# Fitting a minibinder to a BLUF domain protein

The binder covered a largely hydrophobic surface of helices, strands and loops on its target, a Rhodospirillales protein containing a blue light sensing, FAD-binding BLUF domain. The starting design, a 78-residue minibinder, met this surface with two helices.

Target sequence: MLRCIGYVSDMVNIDNAKNDIANIIASAAAFNDKNNITGIMAYYDGCVLQIIEGESHVIGELYERIGKDSRHRDLVRIYDAEIERRSFDGWKMALVNIDDMPKEVRSSCINFMKNNLSNSPSRDDQYDEIKALIHGFSMNLVIDKFFSNQI

Starting binder sequence: MTEAQRKALEERNRKLDEVIEKVMGKAEAEFQKLFEENKGDSEAVARLKQAQENFKGLMDLLHFIFKLKILWDVLQSN

A model of the two together, with the target as the first chain:
């Protein structure tokens, strides 16, 4: 059974983030190749989005290890579902460069990356509830449609 | 890029754009429902507007990622 997990997080040491990202990409590519995992990572100014796919048990174990990695914090799983086939086949860990995006949509993507998550200890429960509802709605509509074979 | 690859890219991009349009339309309907359900609660409406902006940013990012994957797949398929 194939499973896809998407998550966002923040790099702990922003001054060293480029080096940390480079090391993460290199080790992830090797691990993913050995374990038949495919995916992407998008990075902007300390903020990370990662989408990984593979065999369900392997993805679950990998996600637990990712949650224990001290190089990032405030991990939020924004997508987790069984999938019928891979969307990123051939990509053991592709780095998506926001600077290559069309200028007109770049700012909205940056806004998502930098303002998407607040695992802040701030206790605005109503705000968090509305945000969680929109995340669940958005991810189910978008990823399920994009991970289908209709594209 | 070969002619066959160009045609495949154009067709897959057209299908992706169609899916994006459908998702954005369905999301707009759900946001309008949420706005109506929270009419009169200015704080909830403000948060819904921010969530709508976040949704657009996520959609733009995913749209870009899938366009890259489609291009890569087309070039690899020869």
């Amino acid at each position: 059974m194939l499973r896809c997990i998407g998550y966002v997080s923040d790099m702990v040491n922003i001054d060293n983030a480029k080096n940390d990202i480079a090391n993460i990409i290199a080790s992830a590519a090797a691990f993913n190749d050995k374990n038949n995992i495919t995916g992407i990572m998008a990075y902007y100014d300390g903020c990370v989005l990662q989408i990984i796919e593979g065999e369900s048990h392997v993805i679950g174990e990998l996600y637990e290890r990712i949650g224990k990695d001290s190089r990032h914090r405030d991990l939020v799983r924004i997508y987790d579902a069984e999938i019928e086939r891979r969307s990123f086949d051939g990509w053991k860990m592709a780095l998506v460069n926001i600077d290559d995006m069309p200028k007109e949509v770049r700012s909205s993507c940056i806004n998502f990356m930098k303002n998407n998550l607040s695992n802040s200890p701030s206790r605005d429960d109503q705000y968090d509830e509305i945000k969680a509802l929109i995340h669940g709605f958005s991810m189910n509509l978008v990823i399920d449609k994009f991970f289908s074979n209709q594209i | 890029m070969t002619e066959a690859q160009r045609k495949a890219l154009e067709e897959r991009n057209r299908k992706l754009d169609e899916v994006i349009e459908k998702v954005m339309g369905k999301a707009e309907a759900e946001f309008q429902k949420l706005f109506e359900e929270n009419k009169g609660d200015s704080e909830a409406v403000a948060r819904l507007k921010q969530a709508q902006e976040n949704f657009k940013g996520l959609m733009d990012l995913l749209h870009f990622i899938f366009k890259l994957k489609i291009l890569w797949d087309v070039l690899q398929s020869n």

All structures and binding effects described here were computed, and none was tested experimentally. Each variant was made from the current lead, the best design up to that point, and its substitutions were kept only if it took the lead. Residues belong to the binder unless marked as the target's.

## Variant 1

Threonine went in place of Arg47, which had a salt bridge to target Asp124, and valine in place of Ile65, which lay against target Ile40, Phe88 and Val96. This second-helix pair scored far below the starting design. No reliable complex emerged, but losing a charge pair and hydrophobic bulk could both have hurt.

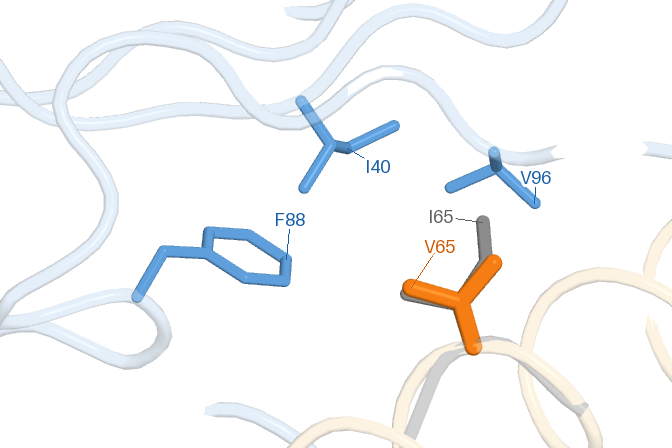
Valine (orange) in place of Ile65 (gray), with target Ile40, Phe88 and Val96 (blue). These views use one predicted model apiece and draw its polar contacts as dashes; the description keeps to bonds found in a majority of the models.

## Variant 2

Alanine replaced first-helix Val23, which touched target Leu141 and Val142. On the second helix, serine replaced Ala51, which grazed target Ile134; arginine replaced Asn54, which grazed target Phe112, Asn115 and Asn116; and threonine replaced Asp60, which touched target Val105 and hydrogen-bonded to target Ser108. Together they were predicted to weaken binding greatly. The binder's placement became uncertain, and no single cause stood out.

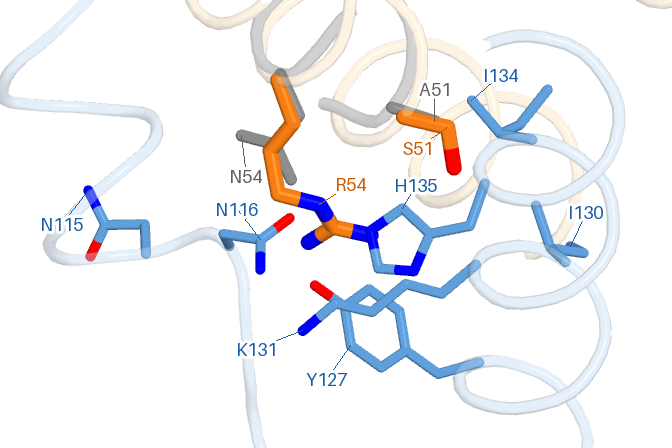
Arg54 and Ser51 replacing asparagine and alanine, near target Asn115, Asn116 and Ile134.

## Variant 3

Leucine stood in place of Phe66, which nestled among target Ser87, Phe88, Phe146 and Phe147, and arginine in place of Trp72, which rested on target Gly90 and Trp91. The result was a much poorer predicted binder, without a dependable pose. This aromatic patch probably favored rings as partners.

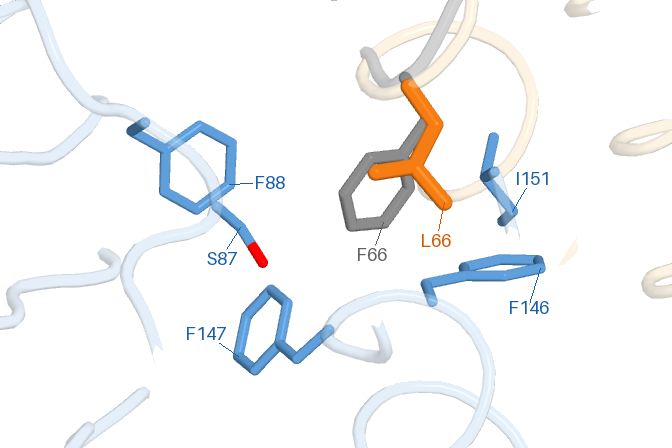
Leucine in place of Phe66, near target Phe88, Phe146 and Phe147.

## Variant 4

Asparagine replaced Leu34, which brushed target Ile134, and isoleucine replaced Leu58, which pressed against target Phe112 and Met139. The variant scored far below the current lead and could not be placed confidently. Isoleucine branches nearer the backbone than leucine and may have fitted poorly.

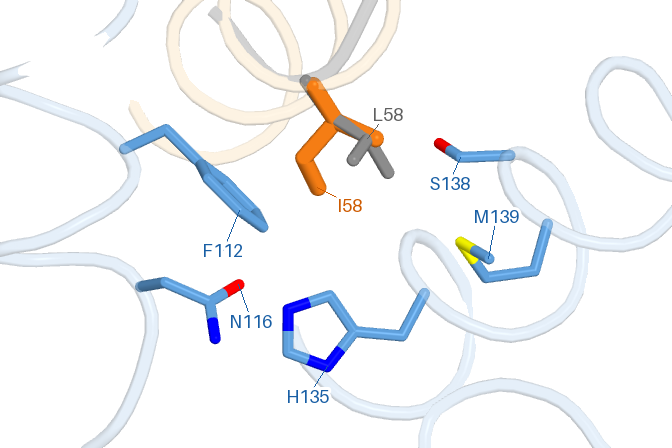
Isoleucine in place of Leu58, near target Phe112 and Met139.

## Variant 5

Alanine went in place of Glu30, which lay on target Phe137, and glutamate in place of Arg47, the partner of target Asp124. This design was expected to be a far weaker binder. Its contacts were unresolved, though reversing the charge at position 47 could have turned attraction into repulsion.

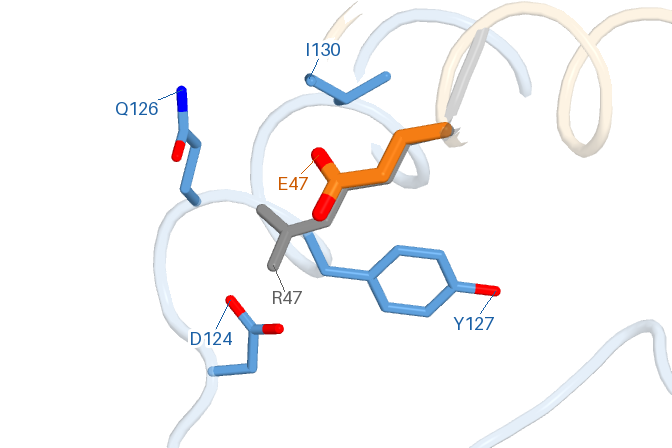
Glutamate in place of Arg47, near target Asp124 and Tyr127.

## Variant 6

Glutamate replaced Leu16 and leucine replaced Ala27, which touched target Ile151 and Phe137, respectively. Serine replaced Asp60, beside target Val105 and Ser108, and asparagine replaced His63, which had no lasting contact. The set was predicted to weaken binding. In a shifted pose, Ser60 only grazed the target, the other three made no stable contact, and Val23 left target Leu141. Reduced packing was the likely cost.

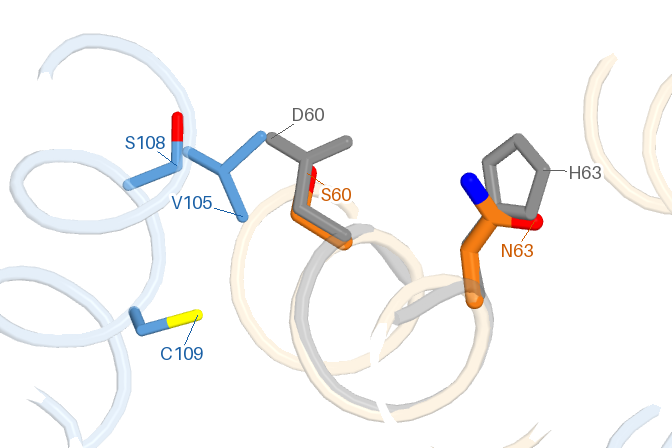
Ser60 and Asn63 replacing aspartate and histidine, with target Val105 and Ser108.

## Variant 7

Lysine stood in place of Leu34, at the fringe of target Ile134, and leucine in place of Asp60, which hydrogen-bonded to target Ser108. The pair scored far below the current lead. No trustworthy structure was available to explain why.

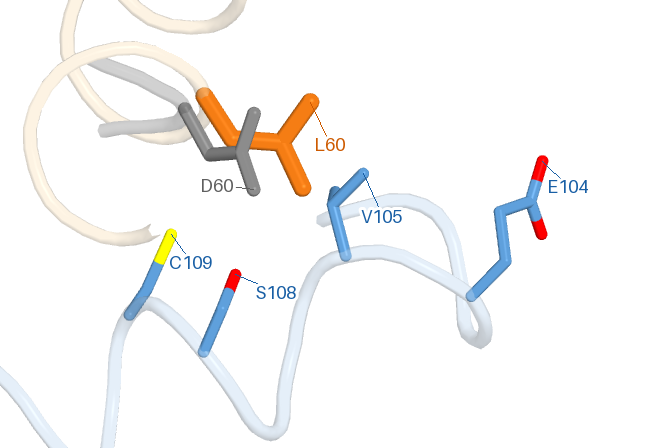
Leucine in place of Asp60, near target Val105 and Ser108.

## Variant 8

Arginine replaced Lys56, which skimmed target Ser108, and glutamate replaced Asp60, which hydrogen-bonded to that serine. This was a much poorer predicted binder, with no settled placement. Both charges were preserved, so side-chain size or shape may have mattered.

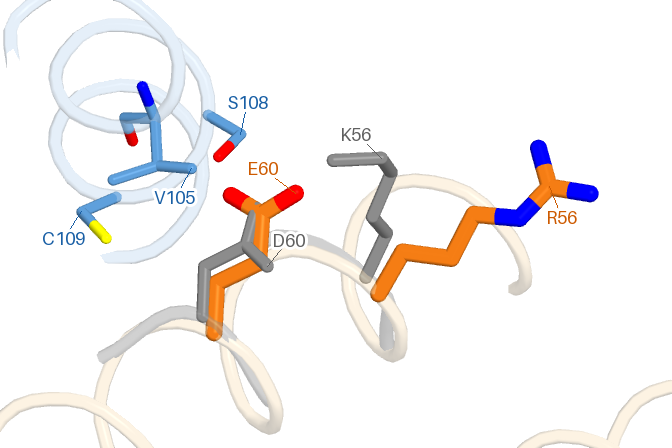
Glu60 and Arg56 replacing aspartate and lysine, near target Val105 and Ser108.

## Variant 9

Glutamate replaced Val23, beside target Leu141 and Val142, and arginine replaced Glu30, beside target Phe137. Tyrosine went in place of both Asp60, which met target Val105 and Ser108, and Phe64, which met target Val96, Asp100, Met101 and Pro102. The combination was predicted to strengthen binding and became the current lead.

Tyr60 lay against target Val105 and Ser108, and Tyr64 kept the old contacts except target Asp100. Glu23 retained target Leu141, Arg30 grazed target Leu133, and Lys69 gained packing against target Asp89. A ring at position 60 may have covered the target helix better, but its contribution was not isolated.

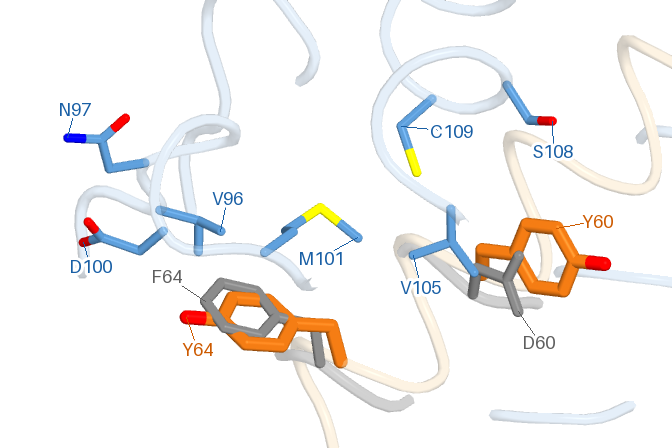
Tyrosines in place of Phe64 and Asp60, near target Val96, Met101 and Val105.

## Variant 10

Tyrosine went in place of Ala27, which brushed target Phe137, and alanine in place of Leu61, which touched target Met101. The variant scored far below the new lead and lacked a reliable pose. Crowding at position 27 or a cavity at 61 could have been responsible.

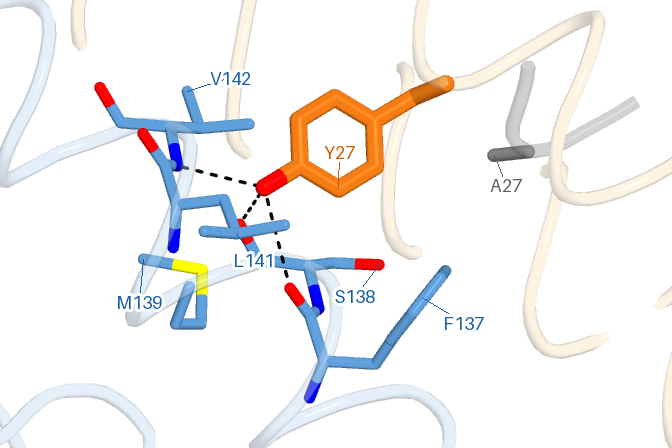
Tyrosine in place of Ala27, near target Phe137 and Leu141.

## Variant 11

Lysine replaced Glu23, beside target Leu141; alanine replaced Glu37, which had no stable contact; and tryptophan replaced Tyr64, on target Val96, Met101 and Pro102. Leucine replaced Lys69, which lay along target Phe88 and Trp91 and hydrogen-bonded to the backbone of target Asp89. A far weaker binder was expected. The pose was uncertain, but leucine's side chain cannot make that hydrogen bond, one plausible cost.

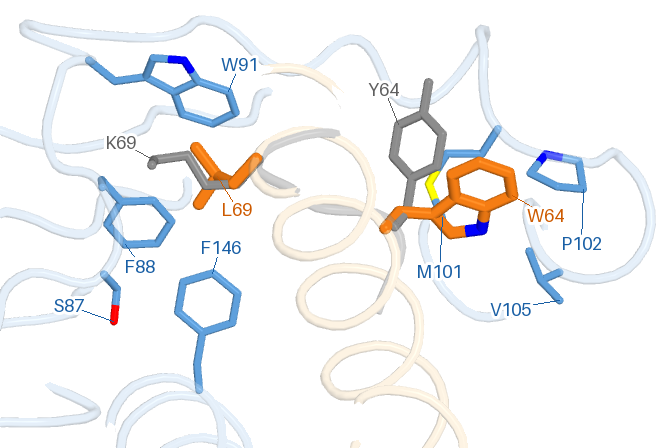
Leu69 and Trp64 replacing lysine and tyrosine, near target Phe88, Trp91 and Met101.

## Variant 12

Arginine stood in place of Asn38, which had no steady partner, and leucine in place of Ile65, on target Ile40, Phe88 and Val96. The design scored below the current lead. Arg38 remained unengaged, Leu65 lost target Phe88, and Phe66 lost target Ser87. Although Leu68 gained target Val96, Glu43 approached the like-charged target Asp124. Isoleucine's shape probably suited the pocket better.

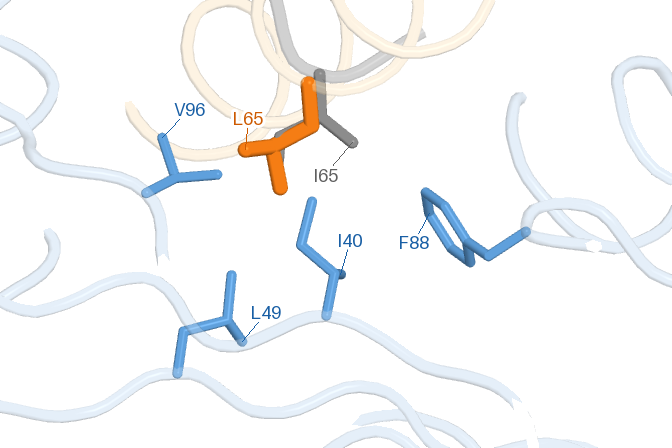
Leucine in place of Ile65, with target Ile40, Phe88 and Val96.

## Variant 13

Valine replaced Ile20 and tyrosine replaced Lys26, which grazed target Val142 and Phe137, respectively. Valine also replaced Phe66, among target Ser87, Phe88, Val142 and Phe146, and asparagine replaced Lys69, the partner of target Asp89. These substitutions were predicted to weaken binding sharply. No convincing complex formed, perhaps because the shorter residues at 66 and 69 could not reach the target loop.

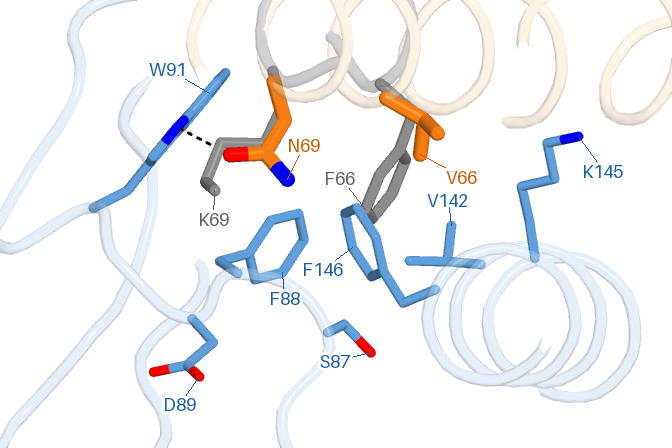
Asn69 and Val66 replacing lysine and phenylalanine, near target Phe88, Asp89 and Phe146.

## Variant 14

Aspartate replaced Glu23, beside target Leu141, and lysine replaced Asn54, which lightly touched target Asn115 and its neighbors. Isoleucine went in place of both Met59, which skimmed target Ser138, and Lys69, bonded to target Asp89. The outcome was a far poorer predicted binder with unresolved contacts. Losing the lysine's hydrogen bond was again a possible cause.

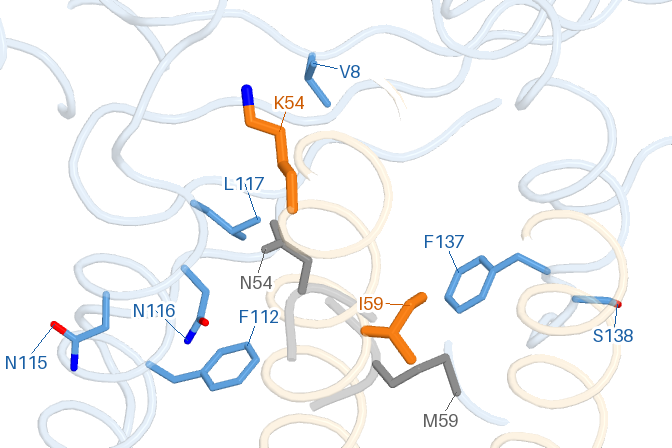
Lys54 and Ile59 replacing asparagine and methionine, near target Phe112, Asn115 and Ser138.

## Variant 15

Lysine went in place of Ala51, now against target Ile134, and isoleucine in place of Phe66, by target Phe88 and Phe146. The variant scored far below the current lead, with no dependable placement. Lysine may have crowded a tight spot, while isoleucine lacked the ring's broad face.

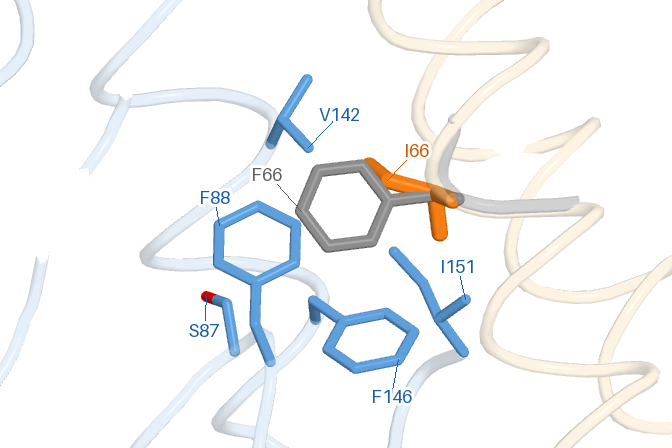
Isoleucine in place of Phe66, near target Phe88, Val142 and Phe146.

## Variant 16

Asparagine replaced Arg47, now on target Tyr127 and near the like-charged target Arg123, and serine replaced Leu61, on target Met101. This pair was expected to give a much weaker binder. The pose was unresolved, but a small polar serine seemed ill suited to hydrophobic surroundings.

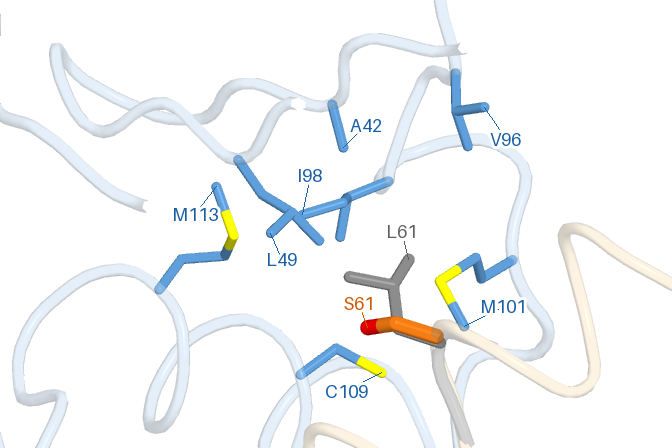
Serine in place of Leu61, near target Leu49, Met101 and Cys109.

## Variant 17

Valine stood in place of Phe55, which lay on target Ile134 and Ser138, and alanine in place of Met59, which grazed target Ser138. The variant scored above the current lead and succeeded it.

The binder shifted, bringing Val55 against target Glu129 and Ala59 against target Leu133. Leu16 and Val19 gained target Phe137, Val19 also traded target Lys145 for Asn140, and Arg47 left target Tyr127. The smaller side chains may together have allowed a better seating.

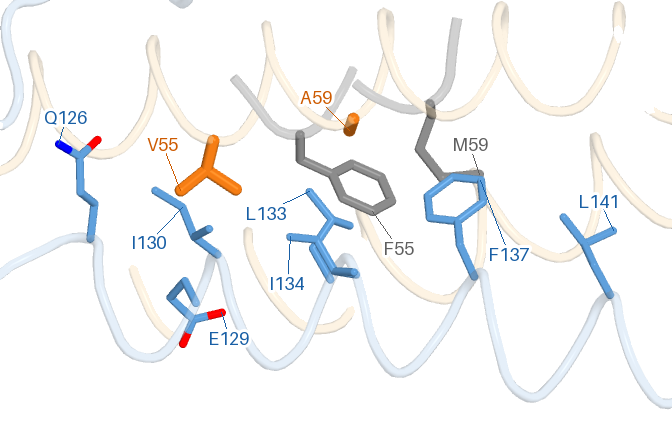
Val55 and Ala59 replacing phenylalanine and methionine, near target Glu129 and Leu133.

## Variant 18

Threonine replaced Leu58, now among target Phe112, Ile130, Leu133 and Ile134, and phenylalanine replaced His63, now on target Phe137. The pair was predicted to weaken binding greatly. The binder moved again: Thr58 met target Phe112, Ser138 and Met139, and Phe63 had no lasting partner. Despite gains elsewhere, Leu16 and Val19 lost target Phe137. Either original residue may have supported the previous seating.

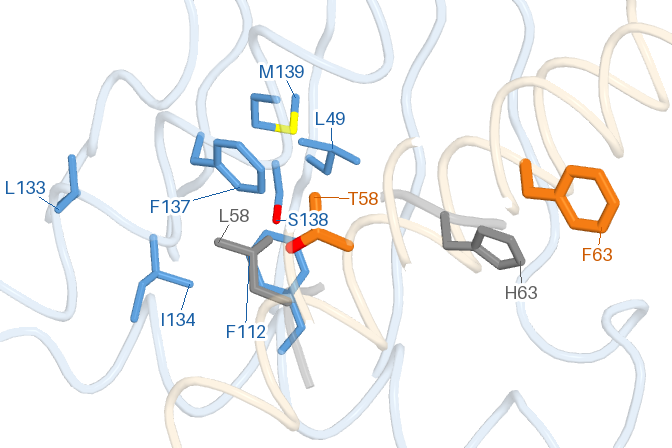
Thr58 and Phe63 replacing leucine and histidine, with target Phe112, Phe137 and Met139.

## Variant 19

Arginine went in place of Leu16 and lysine in place of Ile20, both of which touched target Phe137. This was a better predicted binder and took the lead. Arg16 hydrogen-bonded to the backbone of target Phe137, while Lys20 kept packing against that residue. Glu23 exchanged target Leu133 for Phe137, and Leu61 gained target Cys109. Long side chains with polar tips plausibly helped by combining packing with hydrogen bonding.

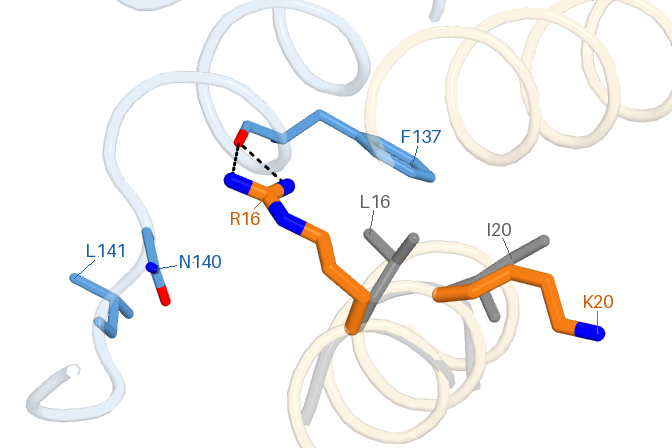
Arg16 and Lys20 replacing leucine and isoleucine, near target Phe137, Asn140 and Leu141.

## What the target wanted from a binder

Variant 19 was the best design overall and was expected to be a far stronger binder than the start. It carried the substitutions of variants 9, 17 and 19.

Final binder sequence: MTEAQRKALEERNRKRDEVKEKEMGKAEARFQKLFEENKGDSEAVARLKQAQENVKGLAYLLHYIFKLKILWDVLQSN

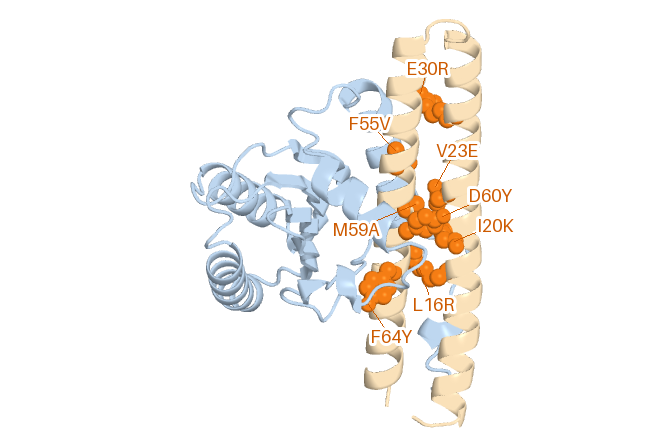
The final complex, with the target pale blue, the binder pale orange and side chains that differ from the start as orange spheres.

Because substitutions always came in groups, preferences at single positions remained inferences. The predictions favored a hydrophobic second helix: Leu58 against target Phe112, Ile130 and Leu133; Leu61 against target Leu49, Met101 and Cys109; Ile65 against target Ile40, Phe88 and Val96; and aromatic Phe66 and Trp72 at target Phe88 and Trp91. They also favored Lys69, which could reach the backbone of target Asp89.

Around that core, the favored designs had tyrosines at 60 and 64, small residues at 51, 55 and 59, and long, polar-tipped residues at 16, 20 and 23 around target Phe137. In the final model, Arg12, Arg30 and Arg47 formed salt bridges with target Asp144, Glu129 and Asp125, respectively. The predictions argued against shrinking Leu61, removing the ring at 66, replacing Arg47 or Lys69, putting long basic residues at 54, or even interchanging leucine and isoleucine at 58 and 65.